# Nanobody side chains at the surface of Rv0028

The site on Rv0028, an uncharacterized protein of Mycobacterium tuberculosis, poses a problem of mixed chemistry. Its helices, strand and loops set hydrophobic side chains beside charged ones, so a binder must cover the former without stranding the latter away from water.

Target sequence: TDANPAFDTVHPSGHILVRSCRGGYMHSVSLSEAAMETDAETLAEAILLTADVSCLKALLEVRNEIVAAGHTPSAQVPTTDDLNVAIEKLLAHQLRRRNR

Starting nanobody: QVQLVESGGGLVQAGGSLRLSCAASGFIDDILAEAWYRQAPGKQRELVAAIISNGKTIYADFVKGRFTISRGNAKNTVYLQMNSLSVEDTAVYYCATMLLDSDGIGRDYWGQGTQVTVSS

Predicted starting complex, target first:
Amino acid sequence: TDANPAFDTVHPSGHILVRSCRGGYMHSVSLSEAAMETDAETLAEAILLTADVSCLKALLEVRNEIVAAGHTPSAQVPTTDDLNVAIEKLLAHQLRRRNR
Amino acid sequence: QVQLVESGGGLVQAGGSLRLSCAASGFIDDILAEAWYRQAPGKQRELVAAIISNGKTIYADFVKGRFTISRGNAKNTVYLQMNSLSVEDTAVYYCATMLLDSDGIGRDYWGQGTQVTVSS
Repeated sequence: TDANPAFDTVHPSGHILVRSCRGGYMHSVSLSEAAMETDAETLAEAILLTADVSCLKALLEVRNEIVAAGHTPSAQVPTTDDLNVAIEKLLAHQLRRRNR
Repeated sequence: QVQLVESGGGLVQAGGSLRLSCAASGFIDDILAEAWYRQAPGKQRELVAAIISNGKTIYADFVKGRFTISRGNAKNTVYLQMNSLSVEDTAVYYCATMLLDSDGIGRDYWGQGTQVTVSS
């Protein structure tokens, strides 16, 4: 499979895709036309929430590799609890159309 | 690859109940979350209920205690028990799963949806 895997997350609306690289660096953000009709504050929230989950998936893989190598991850390396919190916030988020 | 198939939808009288099932086919290593969403004509897709890998359940405010999300005893099955249905619950219901595959890559999967129609 991939020597350089991608860590994708799609917003529940289906209109926002964020891809992160191994190590948690953002690779890309893809928006559909419908995302561009969304209220700007709501769109920003959606991008951030989707990106948080995408990034945390990548960082949790780093955590798993550290443990598999027989080491203890530092306190700054995210945990499954951090990912679960981010997922909860993302799953409940809804896009809102622009007012007026 | 994982495929999700919803079932259990149909026509029901207001006040009635339905149980939706979501069966996953394929190999699943680690499930991060399982959720049900719905979309009514002219509306955007909205969360109904979710189960997070830590066991926490989330319900949308409109559920008001009427629906229950649960996992089946067989792996790869998620249920949505829907009681006290009203016309406003008419929608296509989708299951979604967020998981880590065998390579540790996060993947999101969606079913094709099952229609629920509540008649007055």

All structures and outcomes here were predicted by computation, with no experimental support. Each variant was made from, and ranked against, the best design so far, called the incumbent. Numbering is sequential along each chain, not by an antibody scheme.

## 1. I58H+G106D

I58H+G106D left the modelled interaction about the same and was not kept. Binder Ile58 in CDR2 had rested against target Glu88, whereas histidine only grazed target Ala92. In CDR3, Asp106 found no steady partner. Binder Lys56 lost its salt bridge to Glu88, while binder Ile52 gained packing there, perhaps in compensation.

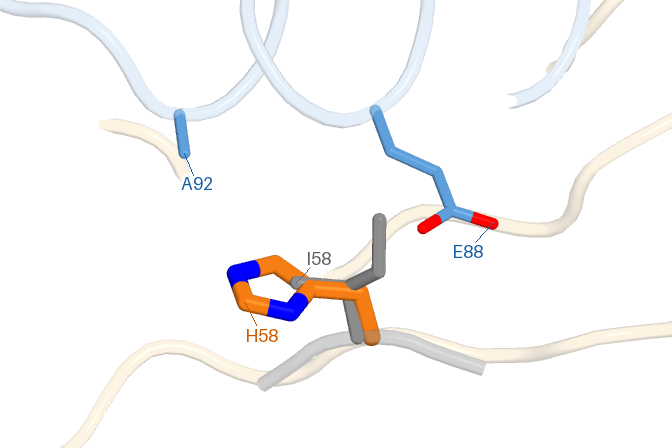
I58H beside target Glu88 and Ala92, with the old side chain gray, the new one orange and target residues blue. Dashes in these pictures mark polar contacts in a single prediction; only those that persist from model to model count as bonds in the text.

## 2. M98D+D108E

With M98D+D108E, the modelled interaction got weaker. Binder Met98 had lain against target Val53, Lys57 and Ile87, while binder Asp108 bonded to the backbone of target Val10 and paired with Lys57. The variant could not be placed reliably. A carboxylate probably suited methionine's largely nonpolar surroundings poorly, though neither CDR3 replacement was tested alone.

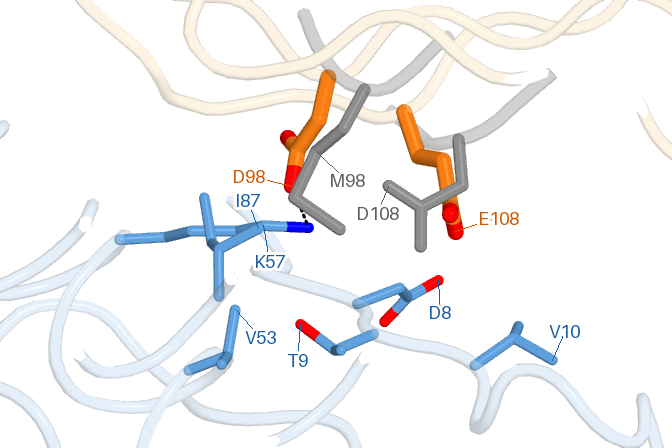
M98D+D108E near target Val10, Val53, Lys57 and Ile87.

## 3. D103G

D103G weakened the modelled interaction and left the binding geometry uncertain. Binder Asp103 in CDR3 had only brushed target Thr1 and Glu61, so contacts did not explain the loss. Glycine may have loosened the loop.

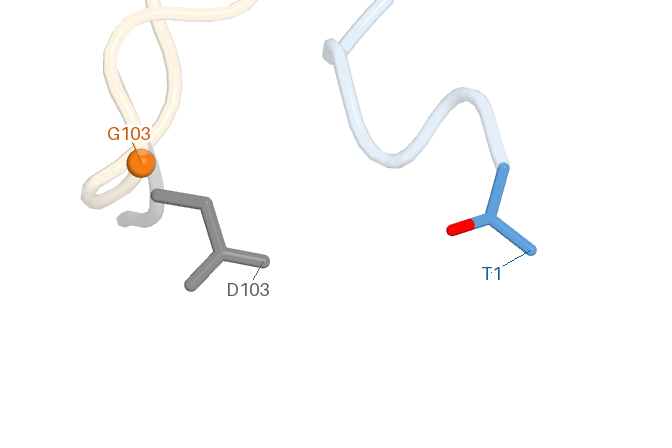
D103G with target Thr1.

## 4. I52H+D103K

The pair I52H+D103K gave a weaker modelled interaction. In CDR2, Ile52 had touched target Asn84; histidine hydrogen-bonded to it and also reached target Ile87 and Glu88. The backbone of binder Lys103 bonded to target Asn64. However, the nanobody shifted, and its framework residues Tyr37 and Gln44 lost hydrogen bonds to the target backbone, possibly outweighing the local gains.

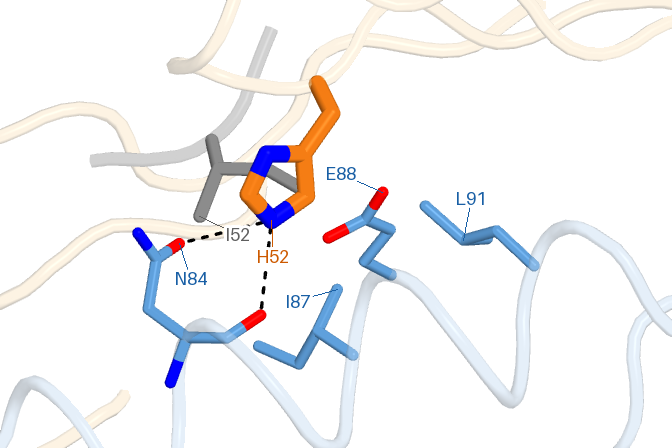
I52H among target Asn84, Ile87, Glu88 and Leu91.

## 5. L99A+I105S

L99A+I105S made the modelled interaction far stronger, and this variant became the incumbent. In CDR3, Leu99 had lacked a steady contact, and alanine just grazed target Lys57. Binder Ile105 had packed against target Pro5, whereas serine lightly touched Pro5, Ala6 and Phe7. Binder Leu32 and Leu100 now settled against Lys57. Smaller side chains may have let these leucines reach the lysine's hydrocarbon stem, but the credit belongs to the pair.

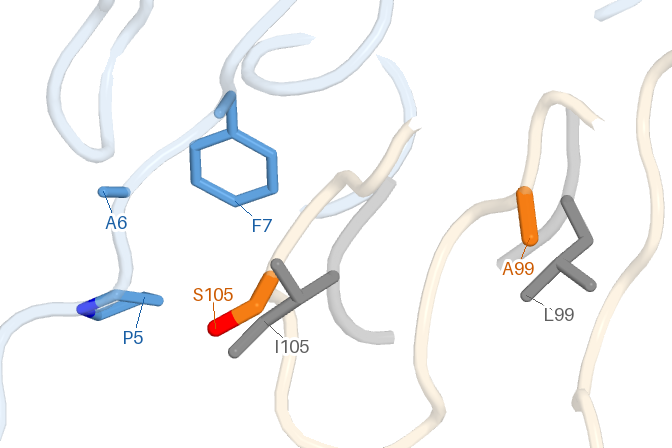
L99A+I105S with target Pro5, Ala6 and Phe7.

## 6. S105F

After S105F, the modelled interaction was probably weaker, so serine stayed. The binder's new ring lay against target Asp2 and Pro5, where serine had made only light contacts, but binder Leu100 came off target Lys57. Bulk here may have disturbed the rest of CDR3.

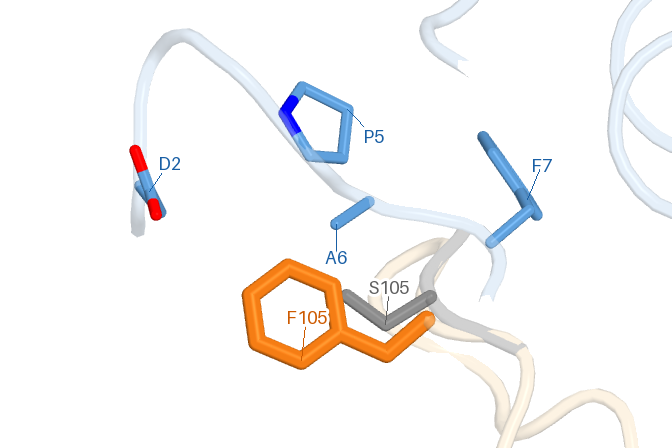
S105F beside target Asp2, Pro5, Ala6 and Phe7.

## 7. D103S

The single replacement D103S left the modelled interaction far weaker. Binder Asp103 had held no steady contact, and serine scarcely reached target Pro5 and Glu61. Yet the nanobody moved: despite some new contacts, its Leu32 left target Lys57 and Leu83, and its Tyr37 lost the bond to target Leu91. Since glycine also did worse, aspartate may have supported the loop's shape.

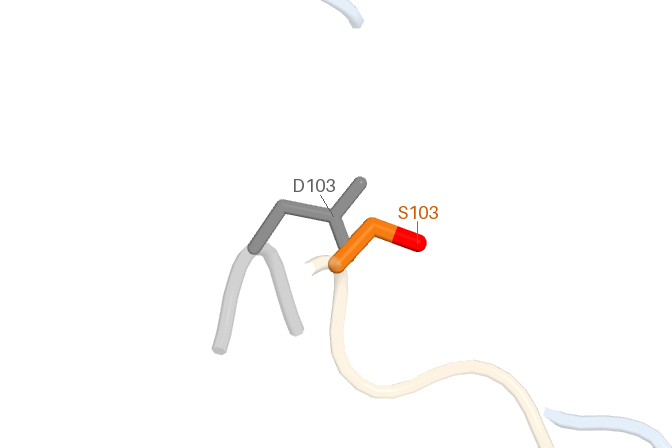
D103S, with no target residue close enough to draw.

## 8. I52F+S105I

Combining I52F+S105I weakened the modelled interaction sharply, and no dependable arrangement emerged. Binder Ile52 had fitted against target Asn84 and Glu88, where a phenyl ring may have been too large. The return of isoleucine at binder position 105 could also have contributed.

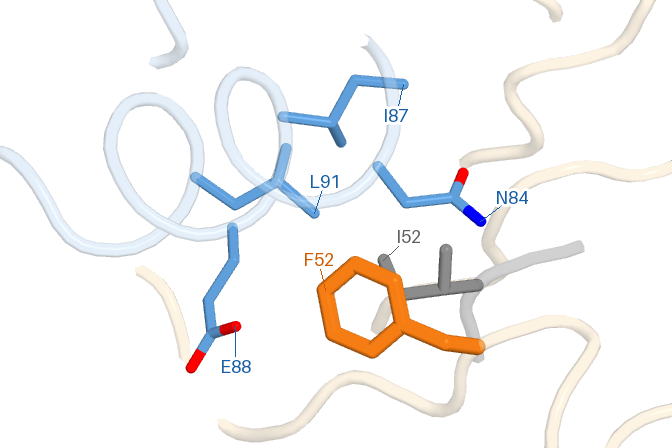
I52F with target Asn84, Ile87, Glu88 and Leu91.

## 9. R107G

R107G strengthened the modelled interaction and was carried forward. Arg107 in CDR3 had only skimmed target Asp8 and Lys57, and glycine made no steady contact. Binder Asp108 even lost its hydrogen bond and salt bridge, so the contacts did not account for the gain. Removing a positive charge near Lys57, or freeing the backbone, might have helped.

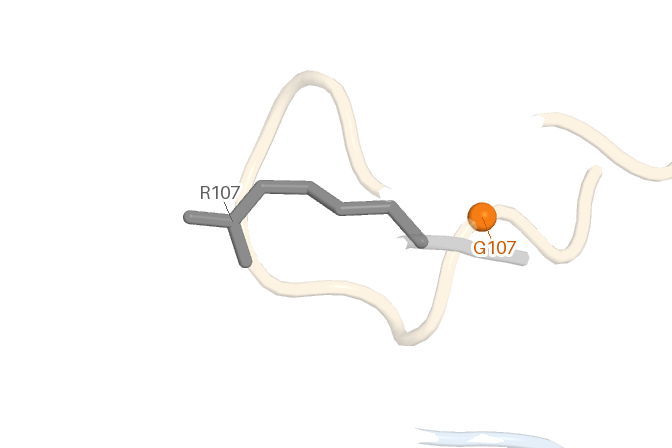
R107G, with no target residue within drawing distance.

## 10. L32D+I52S

The modelled interaction became far weaker with L32D+I52S, and the nanobody's position was uncertain. Leu32 in CDR1 had covered target Lys57, Leu83 and Ile87, while binder Ile52 met target Asn84 and Glu88. A charged and a small polar side chain presumably could not replace that hydrocarbon packing on the helices.

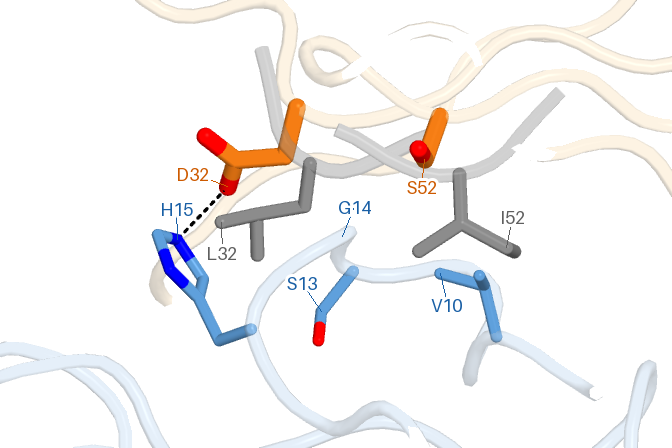
L32D+I52S, with the old binder laid onto the new pose, near target Val10, Ser13, Gly14 and His15.

## 11. K56R

K56R made little difference to the modelled interaction, and the incumbent stood. Like lysine, arginine in CDR2 leaned on target Glu88 and formed a salt bridge, suggesting that either cation served. Elsewhere, binder Leu100 gained contact with target Phe7, and binder Ser53 lost its hydrogen bond to target Asn84.

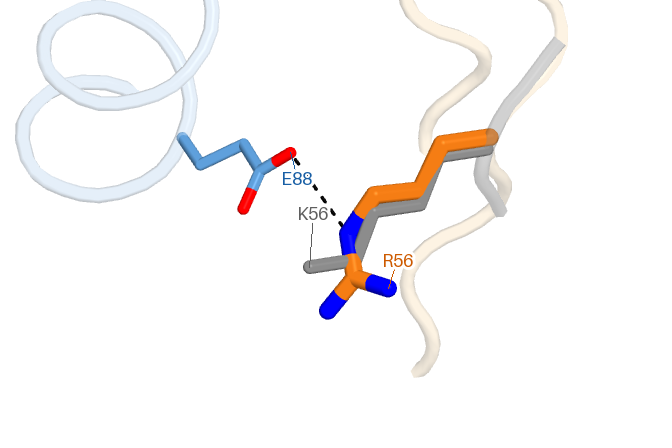
K56R beside target Glu88.

## 12. S53Y+D108W

Under S53Y+D108W, the modelled interaction held roughly level, and neither replacement was retained. Binder Tyr53 gave up serine's hydrogen bond to target Asn84. Binder Asp108 had touched target Val10; tryptophan also bonded to its backbone and spread over target Pro12 and Leu91. With binder Leu32 leaving target Leu83, gains and losses may have cancelled.

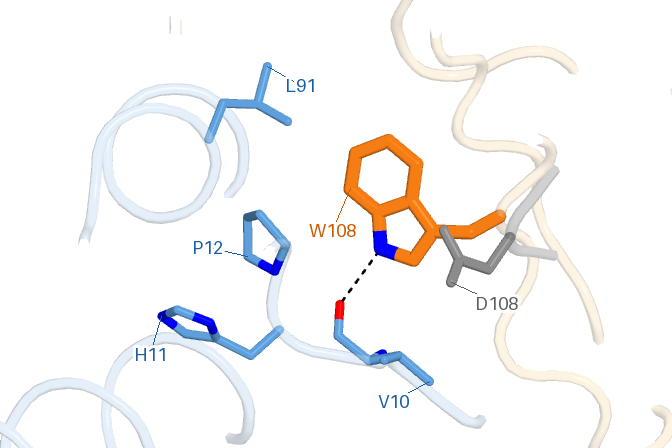
D108W with target Val10, His11, Pro12 and Leu91.

## 13. I52D+G106Y

I52D+G106Y produced a far weaker modelled interaction, without a trustworthy placement. Aspartate put a negative charge where binder Ile52 had packed against target Glu88, inviting repulsion. Tyrosine added bulk where binder Gly106 had lightly touched target Asp8 and Lys57. Either could have been responsible.

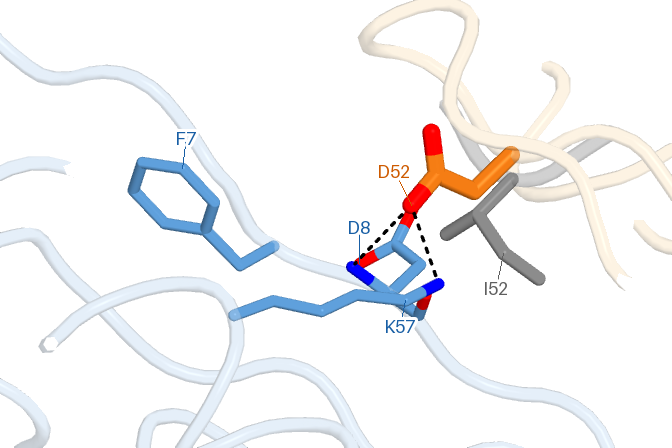
I52D, with the old binder laid onto the new pose and target Phe7, Asp8 and Lys57 drawn.

## 14. E34M+D101L

With E34M+D101L, the modelled interaction grew stronger, giving a new incumbent. Neither position 34 in CDR1 nor 101 in CDR3 touched the target steadily, before or after. The nanobody shifted, bringing its Asp30, Ile52 and Asn54 to target Asn64, Ile87 and Asn84, respectively, while its Tyr37 and Gln44 lost bonds to the target backbone. The benefit seemed indirect, perhaps from shedding two negative charges near a site bearing several acids.

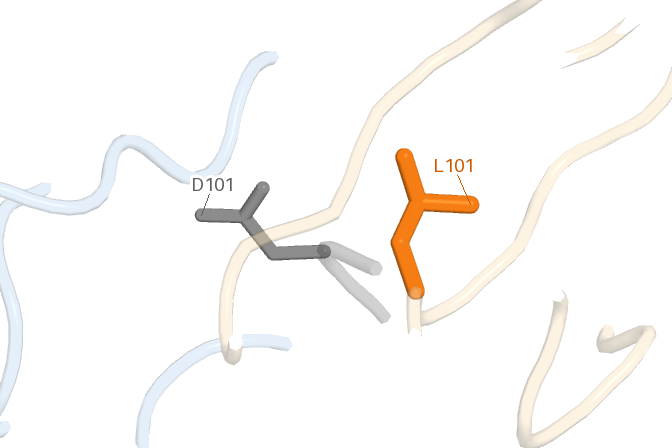
D101L, with the old binder laid onto the new pose and no target residue near enough to draw.

## What the target asks of a binder

The best design carried E34M+L99A+D101L+I105S+R107G, and its modelled interaction was far stronger than the starting nanobody's.

Final sequence: QVQLVESGGGLVQAGGSLRLSCAASGFIDDILAMAWYRQAPGKQRELVAAIISNGKTIYADFVKGRFTISRGNAKNTVYLQMNSLSVEDTAVYYCATMALLSDGSGGDYWGQGTQVTVSS

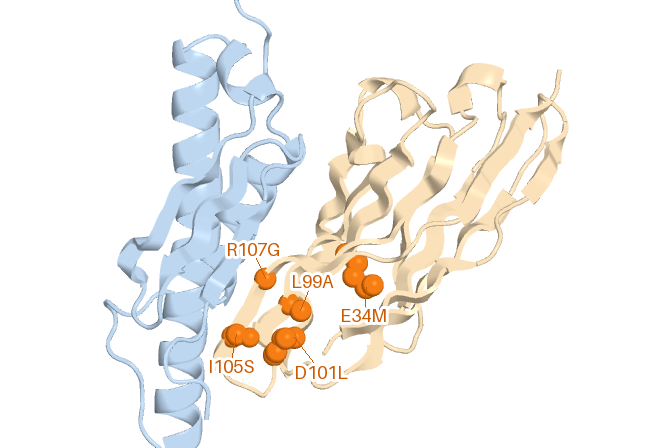
The final complex, with the target pale blue, the binder pale orange and side chains that differ from the start as orange spheres.

The predictions favored medium-sized hydrophobic side chains at binder positions 32, 52, 98 and 100, covering target Phe7, Leu60, Leu83, Ile87 and the stem of Lys57. Binder Tyr37, Leu47 and Ile58 extended this cover over target Pro12 and Leu91. Around it, a cation at binder position 56 paired with target Glu88, and binder Gly106 bonded backbone to backbone with the target strand. Binder Asp108 again paired with Lys57 in the final model, although that bridge appeared dispensable.

Within CDR3, the predictions favored aspartate at 103, glycine at 107, and small residues at 99 and 105 taken together. They disfavored replacing Asp103, probably disfavored a ring at 105, and ranked lower every combination that put an acid at binder position 32 or 98 or exchanged Ile52 for a polar or aromatic residue.